# Editing a minibinder against a Streptomyces endonuclease/exonuclease/phosphatase family protein

A tryptophan on a loop of the target touches both ends of the starting binder. The target is a Streptomyces protein of the endonuclease/exonuclease/phosphatase family, and the binder is a 64-residue minibinder with a helix and three strands that pair with the target's backbone. All structures and binding effects described here are computed predictions, not laboratory measurements.

Target sequence: MKHDSPCVEGQPERAGTAIIVKGGIQDARTYPTTQPWTGLQAPFHCATAPYWDNIRLCNVHASWLGINPDHPTWDYRDDQFAEIKAVVDQFPRTVFGGDFNAKSPDAPDNAHAWVWPQGLYSQGPGTEGYQECDQTGTPRTGRPTHGSGVKIDYLFSSETRRWCAVADSVYSDHHVVIESVAVD

Starting binder sequence: MSLEVYSDSSDGEDPEEAREFLKTVLKEILEKYGIDEGNVFIQKFSRADGKYTVNFLIIVLEKD

In silico complex, binder last:
């Protein structure tokens, strides 16, 4: 279902998330997440890439702490991340990611590490969860993805990672995260 | 065989900056990789704080 965006008079541009796949997409679908108020505030959508062995690709823009000004201490991300995990766990092969608006679980002084559900962010080989692009070994952390020096953008995969890069982005205060994934 | 997955986001208070990011980055990506706009799924959403967001996940075909 299409989201409702407030129209700002004289400013027709809206917020948006996109999935872009060379070779085509199928079964494009939006999945519900806990919303901080009416309308779509935390989009979560997926598409299948049939040319790439039907891998399921998902994009997320989660909430941040303080998003609801009437309840500035309410944190919606624990519910949102659990909802994301419940969906992607159903896919045999998946790459999913985007702006989770949360520091990684093992980032220093992260008072909100608890928003990450068990079994989403892998804690090493043979454990439940998905390896994150910039994750090396057991610690759930990586290079900063925002100009402020924090990691808030992630790519998770059920597939074998060949390499990961974090690079400057044109016109963005975020860094681009790039993952090469084996598709045998 | 492998595929490259790009994830990028821009949040800001300047609607012109967010609009130019989307136009420039999307156009450049589609042209650079020869991707038809029919291979794009866009989900629009709203922010109650009036800020603008562009976020995308880009998949590129790669030959082994």
């Amino acid at each position: 279902m299409k989201h409702d965006s407030p129209c700002v008079e004289g400013q027709p541009e809206r917020a948006g998330t996109a999935i872009i796949v060379k070779g085509g997409i199928q079964d494009a679908r939006t999945y519900p997440t806990t919303q901080p108020w009416t309308g779509l505030q935390a989009p979560f959508h997926c598409a299948t890439a049939p040319y790439w062995d039907n891998i399921r690709l998902c994009n997320v823009h989660a909430s941040w702490l303080g998003i609801n000004p009437d309840h500035p201490t309410w944190d919606y991300r624990d519910d949102q991340f659990a909802e994301i995990k419940a969906v992607v766990d159903q896919f045999p092969r998946t790459v999913f990611g985007g702006d989770f608006n949360a520091k990684s679980p093992d980032a220093p002084d992260n008072a909100h590490a608890w928003v990450w559900p068990q079994g989403l962010y892998s804690q090493g080989p043979g454990t439940e969860g998905y390896q994150e692009c910039d994750q090396t070994g057991t610690p759930r952390t990586g290079r900063p993805t925002h100009g402020s020096g924090v990691k808030i953008d992630y790519l998770f995969s059920s597939e074998t990672r060949r390499w990961c890069a974090v690079a400057d982005s044109v016109y963005s205060d975020h860094h681009v995260v790039i993952e090469s994934v084996a598709v045998d | 065989m492998s595929l490259e997955v790009y994830s990028d986001s821009s949040d800001g208070e300047d609607p012109e900056e967010a609009r130019e990011f989307l136009k420039t980055v999307l156009k450049e990506i589609l042209e650079k990789y020869g991707i038809d706009e029919g291979n794009v799924f866009i989900q629009k959403f709203s922010r109650a704080d009036g800020k603008y967001t562009v976020n995308f996940l880009i998949i590129v075909l790669e030959k082994d």

Each step edits the incumbent, the best design so far, and edits carry forward only when they improve on it.

## Step 1: V5I

Applied to the incumbent, V5I is predicted to disfavor binding. In the binder's first strand, Val5 rests against target Val95 and Leu155 and pairs its backbone with target Glu179. Isoleucine's extra carbon may crowd this spot, but the variant cannot be placed reliably, so its contacts are unknown. Valine stays.

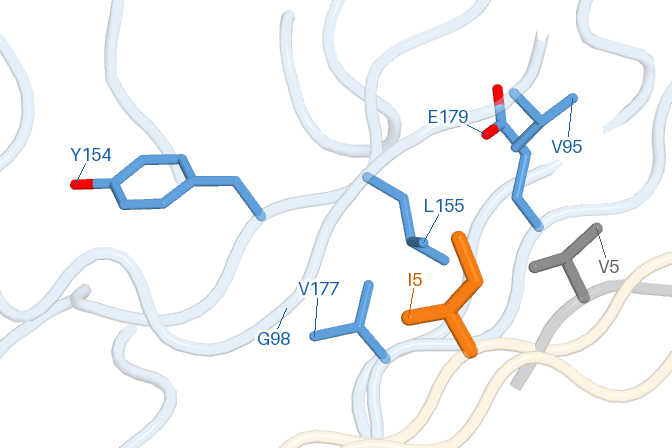
V5I, overlaid on the earlier pose, is shown with the old side chain gray, the new one orange and target residues, including Val95, Leu155 and Glu179, blue. In every panel, a dashed line is a polar contact in that particular model; the text goes by what most predictions agree on, which may be fewer bonds.

## Step 2: V54L

The V54L variant's predicted affinity probably stays level with the incumbent's. Valine and leucine alike only graze target Gly16 from the third strand, so the larger side chain apparently finds nothing more to grip. The edit is dropped.

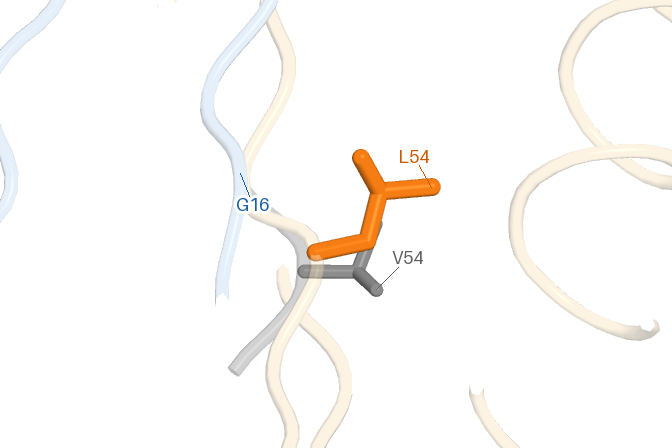
V54L is shown with target Gly16.

## Step 3: D64S

In the D64S variant, modelled recognition of the target is about equal to the incumbent's. The binder's terminal Asp64 forms a salt bridge with target Arg162, whereas serine holds no lasting contact. A charge pair at a chain end may be worth little, or a new hydrogen bond from binder Glu28 to target Tyr171 may compensate. Aspartate remains.

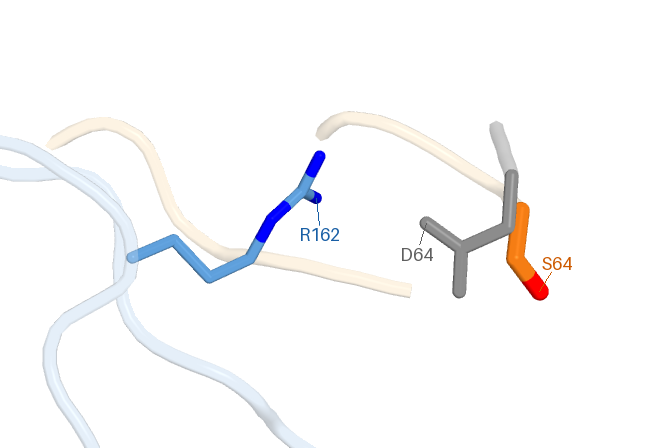
D64S is shown with target Arg162.

## Step 4: T24Y

Applied to the incumbent, T24Y is computed to be binding-neutral. This helix position leans on target Tyr171 with either side chain, while binder Leu26 and Phe45 lose some packing in the variant. The aromatic ring brings no evident net gain and is not kept.

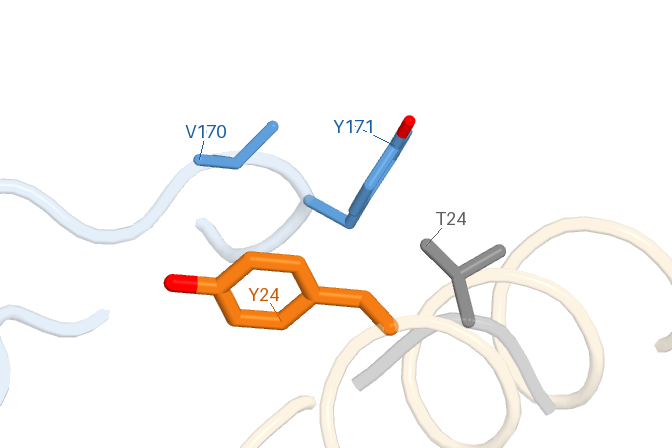
T24Y is shown with target Val170 and Tyr171.

## Step 5: E62S

The E62S variant's affinity is expected to stay near the incumbent's. Binder Glu62, in a loop, only brushes target Ser180, and serine has no steady partner, so there seems to be little at stake here. The incumbent stands.

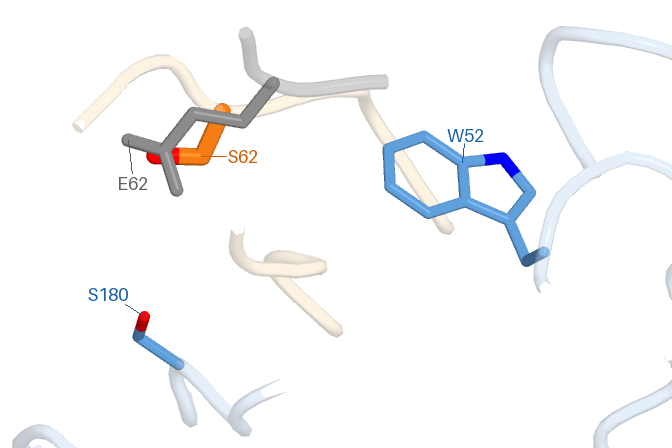
E62S is shown with target Trp52 and Ser180.

## Step 6: T53Y

In the T53Y variant, predicted recognition roughly matches the incumbent's. Third-strand Thr53 pairs its backbone with target Gly16 and touches target His61, while tyrosine merely skims target Arg14 and Ala15. A new backbone bond between binder Gly38 and target Lys2 may offset the loss. Threonine stays.

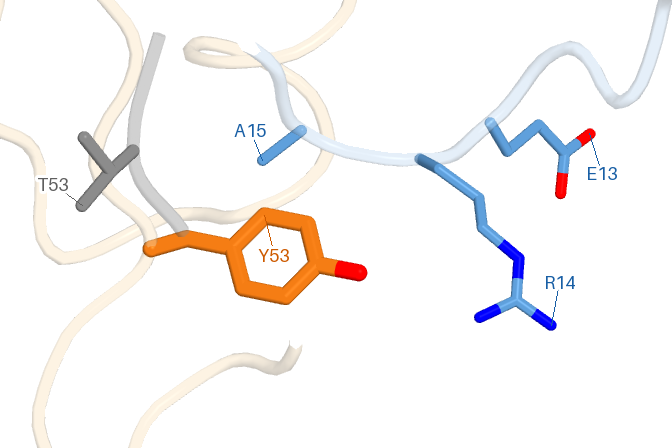
T53Y is shown with target Glu13, Arg14 and Ala15, with the old binder overlaid on the new pose.

## Step 7: R47G

Applied to the incumbent, R47G is predicted to be binding-neutral. The binder's loop residue Arg47 lies against target Trp64, whereas glycine sits only loosely near target Trp37, Leu40 and Gln41. Arginine often stacks well on tryptophan, but this contact appears dispensable. The edit is set aside.

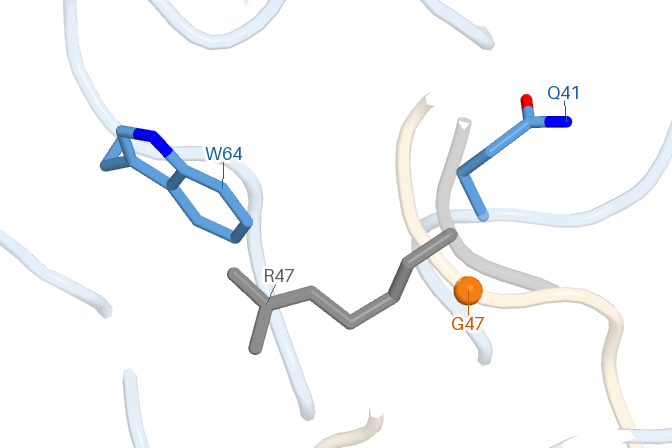
R47G is shown with target Gln41 and Trp64.

## Step 8: M1R

The M1R variant's modelled affinity probably rises above the incumbent's. At the start of the first strand, both side chains lie on target Trp52, and backbone pairing with target Val183 persists. The edit trades a backbone hydrogen bond to target Arg162 for a side-chain bond to the backbone of target Tyr51. Arginine plausibly suits the site because its long stem packs like methionine while its tip donates hydrogen bonds. M1R carries forward.

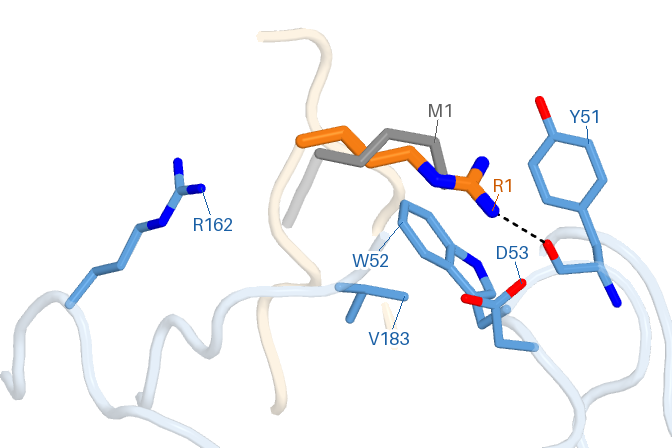
M1R is shown with target Tyr51, Trp52, Asp53, Arg162 and Val183.

## Step 9: L3I+V40W+K44Q

In the L3I+V40W+K44Q variant, predicted recognition is poorer than in the incumbent. First-strand Ile3 keeps leucine's contacts and adds target Ile55 and Val183. In the second strand, Trp40 meets target Ile20 as valine does, but Gln44 gives up lysine's backbone bond to target Ser5 and its packing against target Glu13. Binder Phe41 also loses some packing. These losses may outweigh the gains, though no single edit can be blamed. All three are discarded.

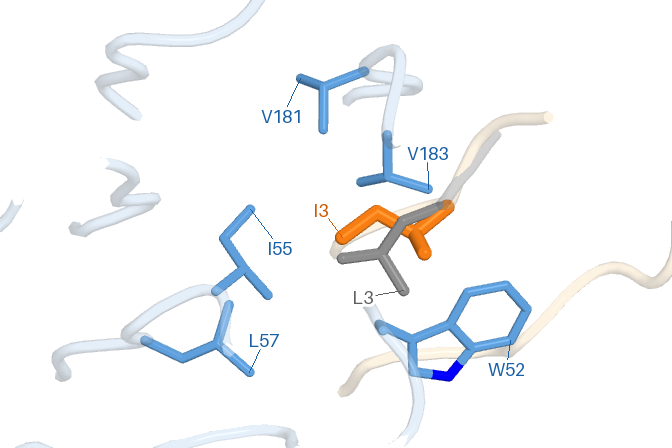
L3I is shown with target Trp52, Ile55, Val181 and Val183.

## Step 10: A48L

Applied to the incumbent, A48L is expected to leave binding about unchanged. Ala48, in a binder loop, has no steady contact at this stage, whereas leucine reaches target Gln11 and Trp37. The second strand also gains backbone bonds to target Lys2 and Asp4. Extra contacts evidently need not improve a design, and alanine stays.

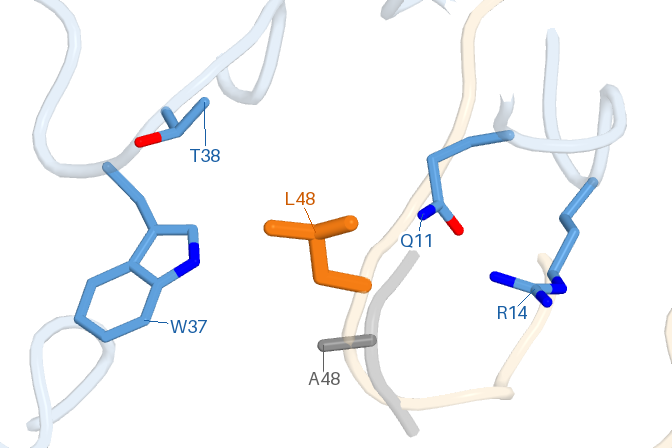
A48L is shown with target Gln11, Arg14, Trp37 and Thr38.

## Step 11: L22E

The L22E variant's computed affinity probably exceeds the incumbent's. Neither leucine nor glutamate at this helix position keeps in touch with the target. Elsewhere, binder Glu37 and Val40 gain backbone bonds to target Met1 and Lys2, while binder Gln43 loses its hydrogen bond to target Thr30. The contacts do not clearly explain the result. L22E joins the incumbent.

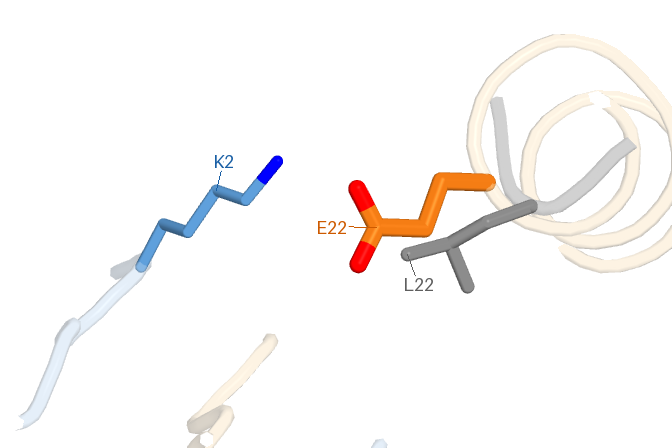
L22E is shown with target Lys2.

## Step 12: Y33H+F41Y+I58L

In the Y33H+F41Y+I58L variant, modelled recognition improves over the incumbent's. His33, on the binder's helix, preserves a backbone bond to target Lys22. Second-strand Tyr41 retains phenylalanine's packing against target Ile19, Ala28, Arg29 and His45, and its hydroxyl adds hydrogen bonds to the side chain and backbone of target Thr30. Third-strand Leu58 rests against target Ile20, giving up isoleucine's backbone pairing and its contact with target Asn59.

The hydroxyl is an attractive explanation, since it finds a polar partner without sacrificing the ring's packing, but its effect is not isolated. All three edits carry forward.

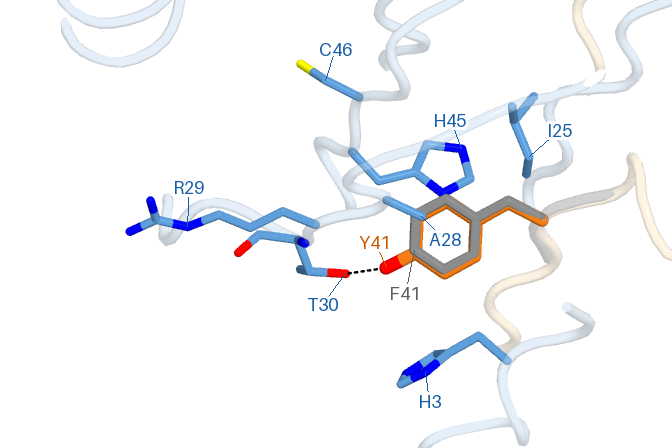
F41Y is shown with target residues including Ala28, Arg29, Thr30 and His45.

## Step 13: I42L

Applied to the incumbent, I42L is predicted to favor binding. Second-strand Ile42 scarcely reaches target Thr17 and Ala18. Leucine nestles against target Met1 and His3 and pairs its backbone with target Lys2 and Asp4. Moving the side-chain branch one carbon outward may let the target's N-terminal segment settle alongside this strand. I42L is kept.

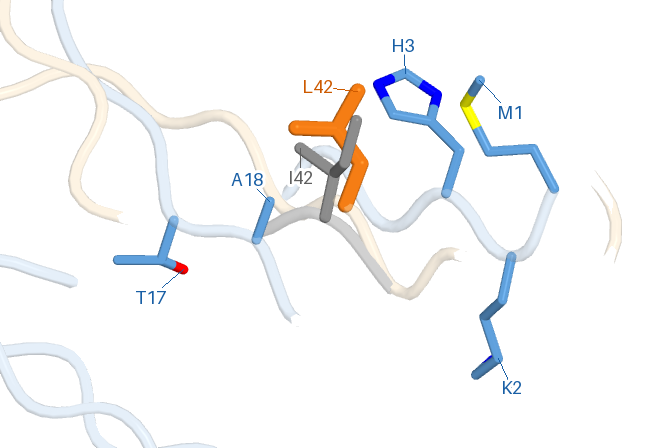
I42L is shown with target Met1, Lys2, His3, Thr17 and Ala18.

## Step 14: S9A

The S9A variant's predicted affinity probably sinks far below the incumbent's. First-strand Ser9 hydrogen-bonds to target Ser172 through both backbone and side chain. With alanine, the binder adopts a different pose, leaving this residue in glancing contact with target Ile19, Ile25, Ala28 and Ala47. The serine hydroxyl may therefore help hold the strand in register. Serine stays.

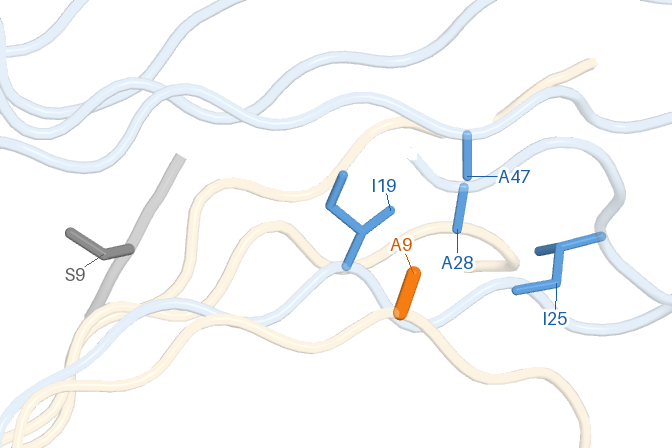
S9A is shown with target Ile19, Ile25, Ala28 and Ala47, with the old binder overlaid on the new pose.

## Step 15: L61P

In the L61P variant, computed recognition is better than in the incumbent. At the end of the third strand, proline keeps leucine's contact with target Trp52 and adds target Lys22. Proline often disrupts the middle of a strand, but here its rigid ring may steady the chain's exit. Contacts also shift around binder Lys44, so the cause need not be local. L61P is kept.

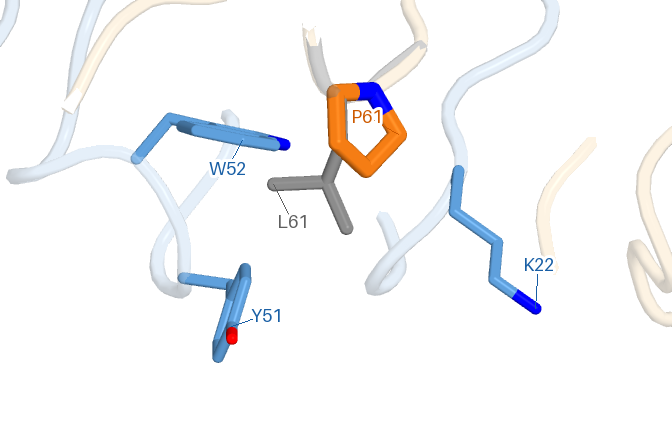
L61P is shown with target Lys22, Tyr51 and Trp52.

## The design with M1R+L22E+Y33H+F41Y+I42L+I58L+L61P

This incumbent is the best design overall. It is predicted to bind far better than the starting design, and its interface is modelled with confidence.

Final binder sequence: RSLEVYSDSSDGEDPEEAREFEKTVLKEILEKHGIDEGNVYLQKFSRADGKYTVNFLLIVPEKD

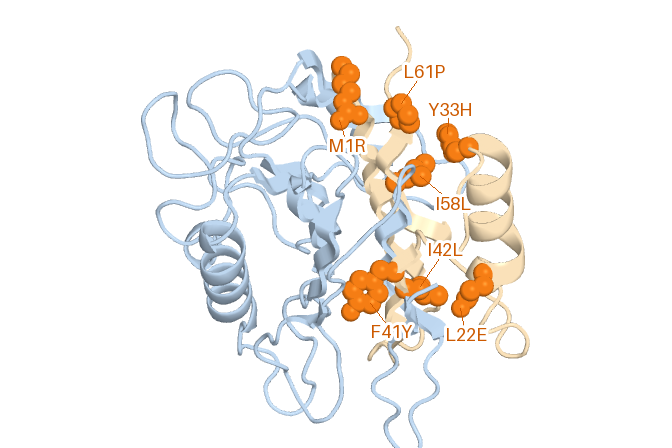
The whole final complex is shown with the target pale blue, the binder pale orange and side chains that differ from the start as orange spheres.

## What this target wants from a binder

The predictions favor extensive backbone pairing between strands. The binder's first strand follows the target's C-terminal strand, its second and third flank the target stretch around Gly16 to Ile20, and the second also pairs with the target's N-terminal segment.

Along the first strand, they favor a long, positive side chain at position 1, where arginine ends up on target Trp52 and salt-bridged to target Asp53 and Asp184. They also favor compact valine at position 5 and a serine hydroxyl at position 9, facing target Ser172. Further along the binder, they favor leucine at 42 and proline at 61. Aromatic rings at 41 and 45 pack broadly, although tyrosine at 41 is supported only together with binder His33 and Leu58. Glutamate at 22 is preferred without any steady target contact.

The predictions argue against removing the hydroxyl at 9, enlarging position 5 to isoleucine, or combining L3I+V40W+K44Q. The bulkier side chains tried at 24, 48, 53 and 54 and the smaller ones at 47, 62 and 64 make little modelled difference. Overall, the predictions favor side chains that preserve strand pairing while fitting a nearby surface or hydrogen-bond partner.